The target was the addiction module toxin RelE from Alphaproteobacteria.

Target sequence: MDRREIRWIGSSYKDLCAMPIEVRQTFGYALGLAQNDLPYDHAKTLTGYKPNLIEILEDDDGDTYRAVYTAHFEDRIYVLHCFKKKSTSGRNLPKRDKETIEARLTEVRRLEAAGGRAKG

Starting minibinder sequence: ERRRFGRFEFSPAELEAIRRELREMNRRRARRHARSRGVAPPPDAEVDGLPSDEEVVAYYFFKEFA

In silico complex, binder last:
């Protein structure tokens, strides 16, 4: 009962469920660790956002799959976007996915402003 | 002795079975990652760890995404 609740923004749950099973299992494990405030060795911080975001990624069959969430809030994990980045796209976030993340982070900020809570 | 995690409860034997599954998932992940990079995977002993019960339960809760 003390672990953080997961809130799925937009289609993020459906998008994760559409990924290959090995990717789903690995990302599910990472989110479970985040719920319990435990580190995941392959998670990375995406700086430049308020709050900072966490990205996890998995390679599968030549594609890279990514999930982006925030663990800033004391009692909630918000999963913002789960997506596939084709191997030919380079290292930068595709513009469409970056815009999706930004829009959904704005929504999360609005949701949290009603509660007024943030993790320091 | 049985361990409670939210609405789930596990015996020691159940936790150990799930811990073995978690180790196998991590071994498969290491092999996938090495294959995508064109290198040999690390030995299982380097990939395996000593996952805590909390880590094992985190894996159990989300393996049902399948």
């Amino acid at each position: 009962m003390d672990r953080r609740e997961i809130r799925w923004i937009g289609s993020s749950y459906k998008d994760l469920c559409a990924m290959p099973i090995e990717v789903r299992q690995t990302f599910g494990y990472a989110l479970g660790l985040a719920q319990n405030d435990l580190p995941y060795d392959h998670a990375k911080t995406l700086t430049g956002y308020k709050p900072n975001l966490i990205e996890i990624l998995e390679d599968d069959d030549g594609d890279t799959y990514r999930a982006v969430y925030t663990a800033h809030f004391e009692d909630r994990i918000y999963v913002l976007h789960c997506f596939k980045k084709k191997s030919t796209s380079g290292r930068n976030l595709p513009k469409r996915d970056k815009e999706t993340i930004e829009a959904r982070l704005t929504e999360v900020r609005r949701l949290e402003a009603a509660g007024g809570r943030a993790k320091g | 002795e049985r361990r409670r995690f939210g609405r789930f409860e596990f015996s020691p034997a159940e936790l150990e079975a799930i811990r073995r599954e978690l180790r196998e998932m991590n071994r498969r992940r290491a092999r996938r990652h090495a294959r995508s990079r064109g290198v040999a995977p690390p030995p299982d002993a380097e990939v395996d760890g000593l996952p805590s019960d909390e880590e094992v339960v985190a894996y159990y809760f989300f393996k049902e995404f399948a």

All structures and binding changes described here were predicted by computation, and none was observed experimentally.

The first replacement in the binder, p.Pro51Leu, was expected to weaken the complex. Pro51 lay in a loop with no lasting contact with the target, and the leucine variant could not be placed reliably. Proline restricts the backbone, so it may have served to shape the loop.

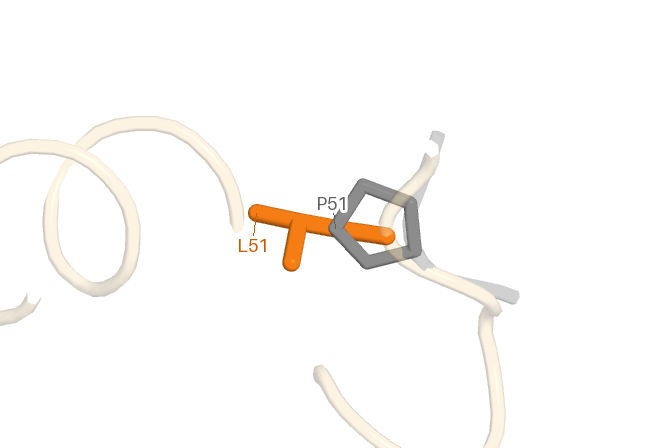
The p.Pro51Leu variant on the earlier pose, with the old side chain gray and the new one orange; target residues, blue in close-ups, are too distant to appear. The close-ups each come from a single predicted structure, whose polar contacts are dashed; the text follows the consensus of the predictions, so the two can differ.

Predicted affinity fell with p.Phe65Tyr, also made in the starting design. Phe65, in helix 3, nestled among the target's Trp8, Tyr13, Leu16, Cys17, Arg24 and Gly28. The variant's position was uncertain, but this largely nonpolar pocket plausibly offered the added hydroxyl no partner.

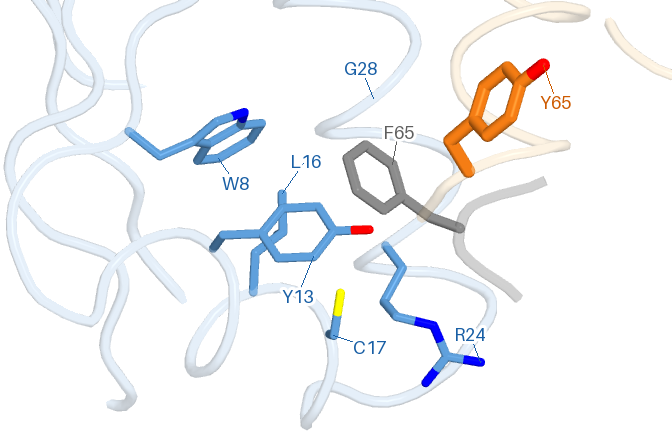
The p.Phe65Tyr variant on the earlier pose, with target Trp8, Tyr13, Leu16, Cys17, Arg24 and Gly28.

When p.Tyr59Arg was modeled, the complex was destabilized. Tyr59 of helix 3 had rested against the target's Tyr29, and no dependable arrangement emerged with arginine. A flexible, charged chain was probably a poor substitute for the ring.

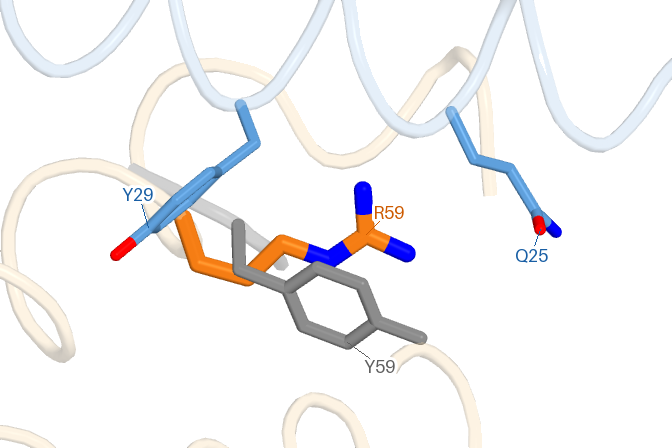
The p.Tyr59Arg replacement beside target Gln25 and Tyr29.

With p.Phe62Ser, binding was expected to increase greatly, and this variant became the best design so far. In helix 3, Phe62 had touched the target's Ile6, Gly28, Leu31, Gly32 and Gln35, whereas serine lay against Gln25, Gly28 and Tyr29. Elsewhere, binder Arg29 gained packing with target Tyr40 and a salt bridge to Asp41, and binder His33 settled against target His42. The contacts of binder Met25 with target Thr26 and binder Phe65 with target Cys17 lapsed. The smaller side chain may have let the whole binder seat better, which would outweigh the local packing it gave up.

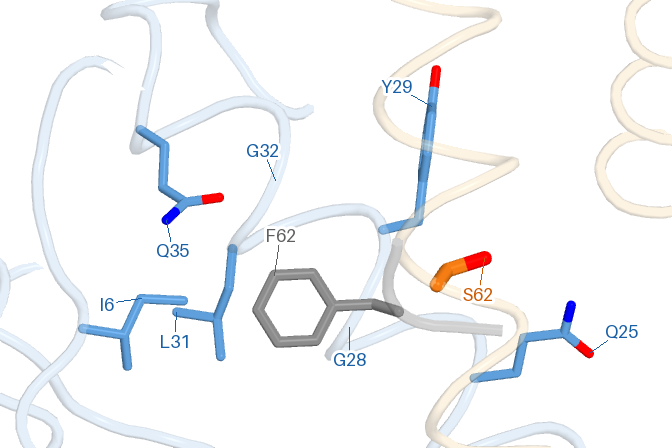
The p.Phe62Ser replacement among target Ile6, Gln25, Gly28, Tyr29, Leu31, Gly32 and Gln35.

Added to the Ser62 design, p.His33Phe and p.Tyr59Phe together appeared to hurt predicted binding. His33 of helix 1 had hydrogen-bonded to the target's His42 and Glu58, while phenylalanine merely leaned on Glu58 and Asp59. Binder Phe59 still met target Tyr29. The lost hydrogen bonds were a likely cause, although neither replacement was tested alone.

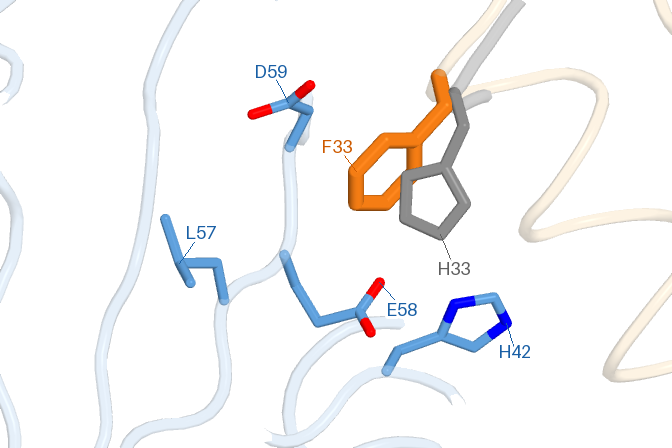
The p.His33Phe replacement near target His42, Leu57, Glu58 and Asp59.

The replacement p.Ser62Tyr was expected to weaken binding greatly. Tyrosine reached the target's Ile6, Gly28, Gly32 and Gln35, much as phenylalanine had, and hydrogen-bonded to Gln35. However, the contacts that binder Arg29 and His33 had gained with serine disappeared. This reversal supported the inference that a bulky ring here compromised the fit of helix 1.

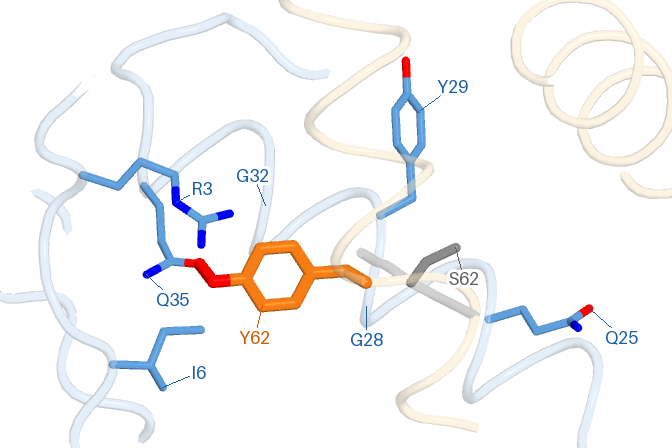
The p.Ser62Tyr replacement with target Arg3, Ile6, Gln25, Gly28, Tyr29, Gly32 and Gln35.

The pair p.Arg29Leu and p.Arg32Leu was predicted to give a much weaker complex. Both arginines projected from helix 1 toward acidic target residues, Arg29 forming salt bridges with Asp41 and Glu58, and Arg32 with Glu22 and Glu58. The variant had no well-defined binding mode. Leucine offers neither charge nor side-chain hydrogen bonds, and presumably left this polar surface unsatisfied.

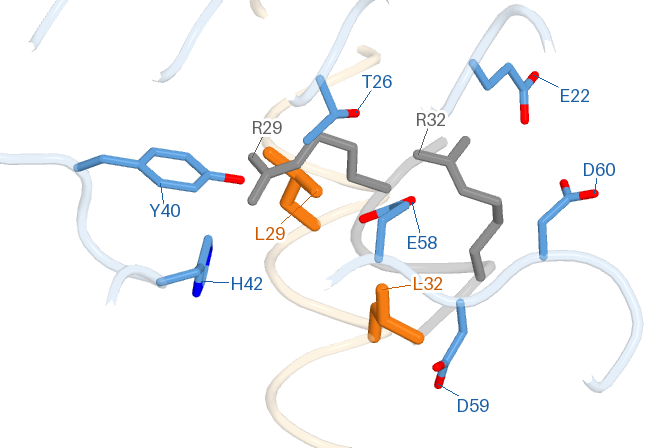
The p.Arg29Leu and p.Arg32Leu replacements facing target Glu22, Thr26, Tyr40, Asp41, His42, Glu58, Asp59 and Asp60.

For p.Arg32Lys with p.Glu55Tyr, computed affinity dropped far below that of the best design so far. Lysine kept the salt bridge to target Glu22 and formed one with Asp60, but lost Glu58 and a hydrogen bond to the Asp59 backbone. In helix 3, tyrosine retained the contact with target Leu33 and reached Leu38 and the Pro39 backbone. Despite some new packing elsewhere, binder Arg29 and His33 again lost their added contacts. Either replacement might have shifted the binder's seating.

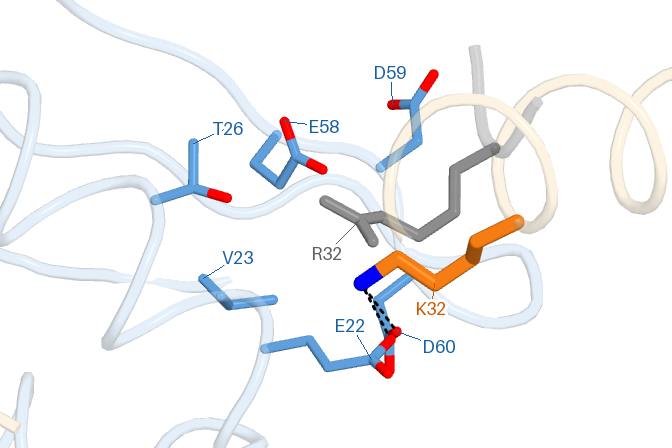
The p.Arg32Lys replacement with target Glu22, Val23, Thr26, Glu58, Asp59 and Asp60.

Modeling p.Phe8Leu with p.Glu55Phe strongly destabilized the complex. Phe8, in the binder's second strand, had no persistent target contact, while Glu55 had lain against target Leu33. The variant could not be positioned with confidence, so the contacts left the loss unexplained.

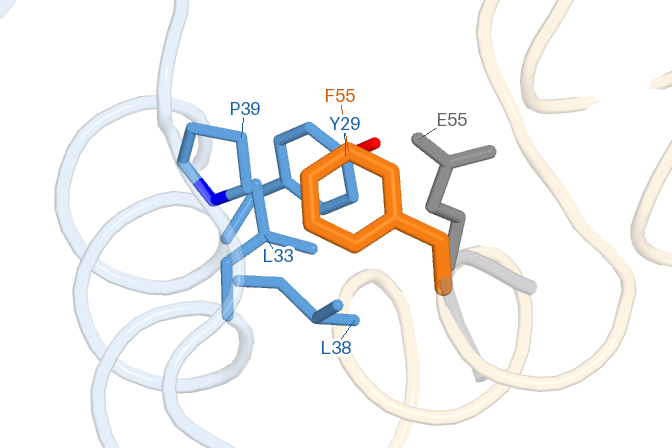
The p.Glu55Phe replacement overlaid on the earlier pose, with target Tyr29, Leu33, Leu38 and Pro39.

Once p.Arg29Ser was introduced, binding was expected to decrease. Arginine had engaged the target's Thr26, Tyr40, Asp41, His42 and Glu58 through a mixture of packing, hydrogen bonds and salt bridges. Serine managed only a hydrogen bond to Glu58, which suggested that polarity could not stand in for reach and positive charge.

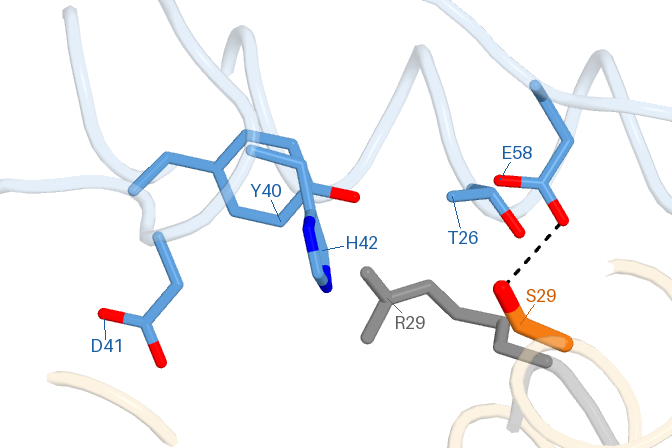
The p.Arg29Ser replacement near target Thr26, Tyr40, Asp41, His42 and Glu58.

The combination of p.Arg29His and p.Phe61Leu seemed to harm modeled binding severely, and gave no trustworthy placement. Histidine is shorter than arginine and mostly neutral, so it probably could not sustain the salt bridges. Leucine also removed a helix 3 ring that had covered the target's Ile6 and Gly32, and the two effects could not be separated.

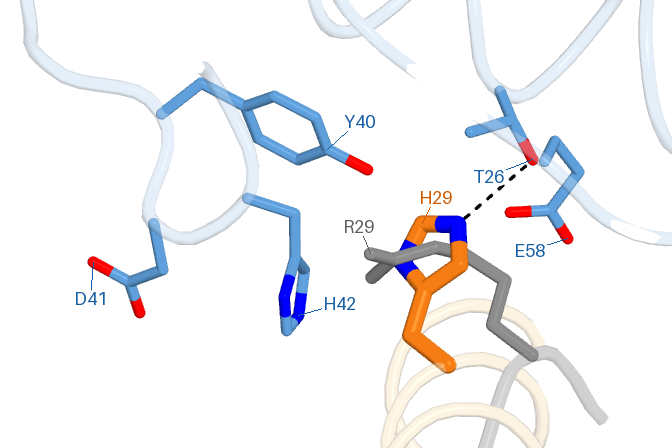
The p.Arg29His replacement near target Thr26, Tyr40, Asp41, His42 and Glu58.

Together, p.Ala58Lys and p.Lys63Thr were expected to weaken binding greatly. Within helix 3, Ala58 had fitted against the target's Tyr29, Gly32 and Leu33, whereas Lys63 only grazed target Gln25. Crowding by a long, charged chain at the alanine site was a reasonable explanation, though the variant's geometry was unresolved and threonine may have contributed.

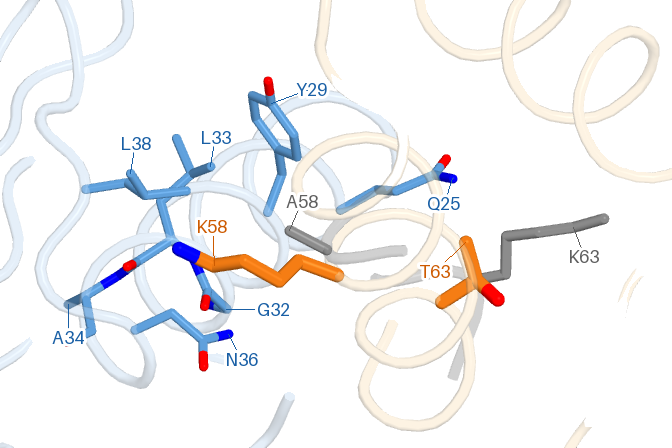
The p.Ala58Lys and p.Lys63Thr replacements on the earlier pose, with target residues including Gln25, Tyr29, Gly32 and Leu33.

The replacement p.Met25Trp was predicted to strengthen the complex, and it joined Ser62 in the best design so far. Methionine in helix 1 had touched only the target's Tyr29, but tryptophan spanned Gln25, Thr26 and Tyr29. Binder Ser62 gained a hydrogen bond to target Gln25, and binder Arg32 gained packing with target Glu22. The broader ring apparently compensated for the loss of salt bridges from binder Arg28 and Arg29 to target Glu22 and Asp41, respectively.

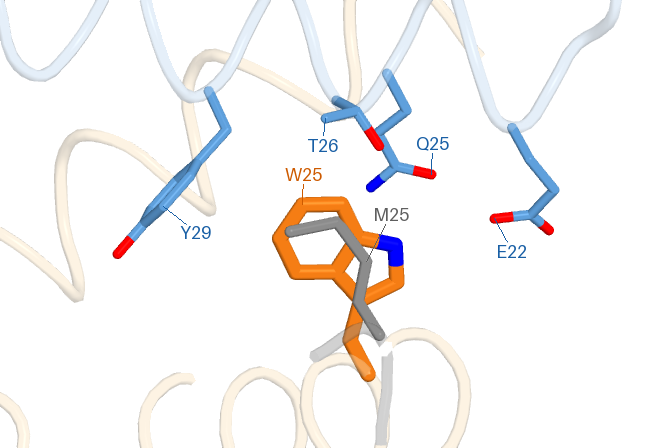
The p.Met25Trp replacement beside target Glu22, Gln25, Thr26 and Tyr29.

With p.Trp25Phe and p.Leu50Asp, predicted affinity improved over the tryptophan design, and both were carried forward. Phenylalanine covered the same target residues, and the salt bridges lost with tryptophan returned. Binder Arg32 exchanged its packing against target Glu22 for a hydrogen bond to Thr26. The smaller ring may have left the nearby arginines more room. Loop position 50 made no lasting target contact before or after, but an indirect contribution from aspartate could not be excluded.

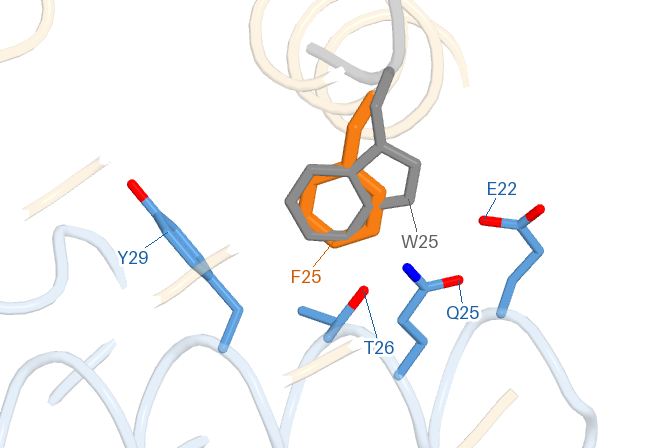
The p.Trp25Phe replacement beside target Glu22, Gln25, Thr26 and Tyr29.

When p.Tyr59Ile was modeled in this new background, the complex was greatly destabilized. Isoleucine still touched target Tyr29, but the binder's arginines rearranged: among other shifts, Arg29 traded its salt bridge with target Asp41 for one with Glu58, and Arg32 lost its hydrogen bond to target Thr26. A branched aliphatic chain seemingly preserved the contact without reproducing the fit of a flat ring.

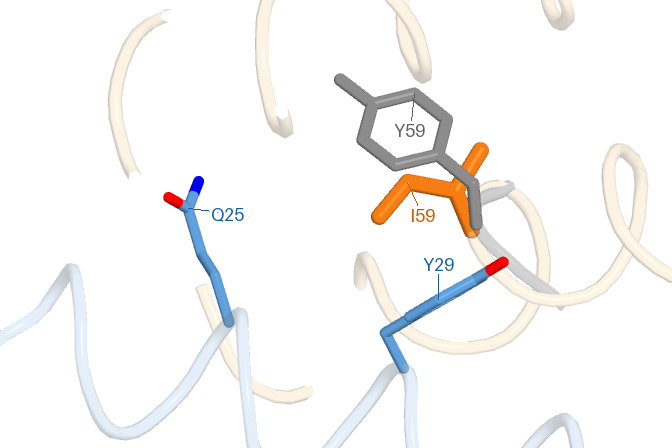
The p.Tyr59Ile replacement with target Gln25 and Tyr29.

With p.Tyr59Thr, binding was expected to fall far below that of the best design so far. No reliable arrangement showed what became of the contact with target Tyr29. Threonine is small and a poor helix former, and like arginine and isoleucine it lacks the aromatic face that this position appeared to prefer.

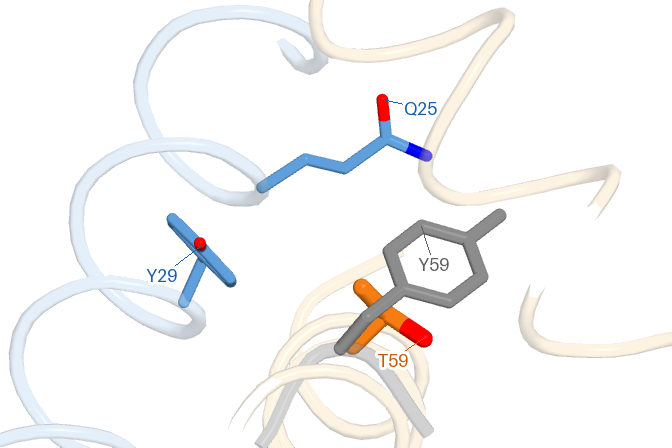
The p.Tyr59Thr replacement with target Gln25 and Tyr29.

The replacement p.Leu22Ile appeared to hurt computed binding. Leu22 of helix 1 had pressed against target Tyr29, whereas isoleucine made no sustained contact. Binder Glu55 also lost target Leu33, and new packing by binder Arg28 and Glu54 did not make up the difference. Branching closer to the backbone probably put the same nonpolar bulk out of reach of the ring.

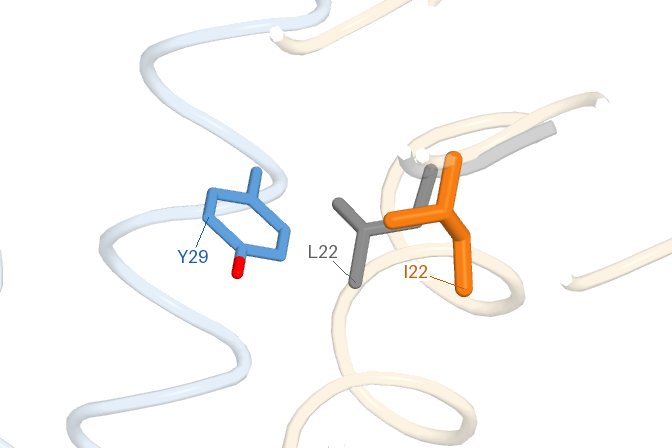
The p.Leu22Ile replacement beside target Tyr29.

The best design overall carried p.Met25Phe, p.Leu50Asp and p.Phe62Ser. Its interface was modeled with confidence, and it was predicted to bind far better than the starting design.

Final sequence: ERRRFGRFEFSPAELEAIRRELREFNRRRARRHARSRGVAPPPDAEVDGDPSDEEVVAYYFSKEFA

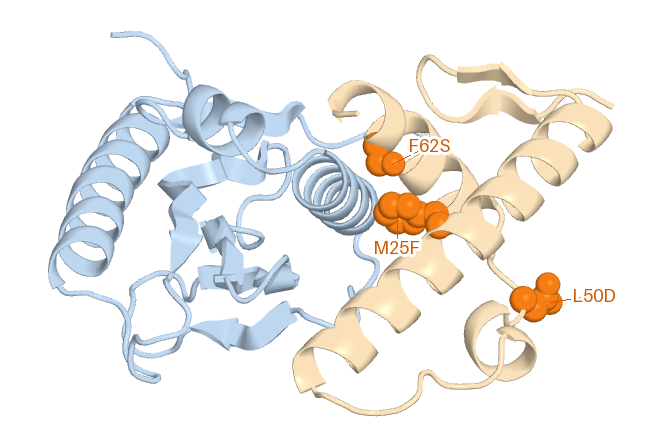
The whole final complex, with the target pale blue, the binder pale orange and the side chains that differ from the start as orange spheres.

The predictions favored a binder that surrounded the target's Tyr29 with leucine at position 22, an aromatic ring at 25, alanine at 58 and tyrosine at 59. Phenylalanine did best at 25, though it was tested only alongside Asp50. At binder position 62, facing target Gly28, a small serine was strongly preferred to an aromatic ring. Binder Phe61 and Phe65 extended the nonpolar surface, and phenylalanine was preferred to tyrosine at 65. Opposite the target's acidic Glu22, Asp41 and Glu58, the favored binder residues were long, positive arginines at 29 and 32, supported by Arg28 and a hydrogen-bonding His33.

The predictions argued against bulk at binder position 62, nonaromatic residues at 59, a short side chain at 29, isoleucine at 22 and leucine in place of the loop's Pro51. Paired replacements cautioned, less specifically, against lysine at 58, aromatic residues at 55 and the loss of Arg32 or His33. Extra contacts at one position were a poor guide to predicted affinity unless the fit of both interface helices was considered.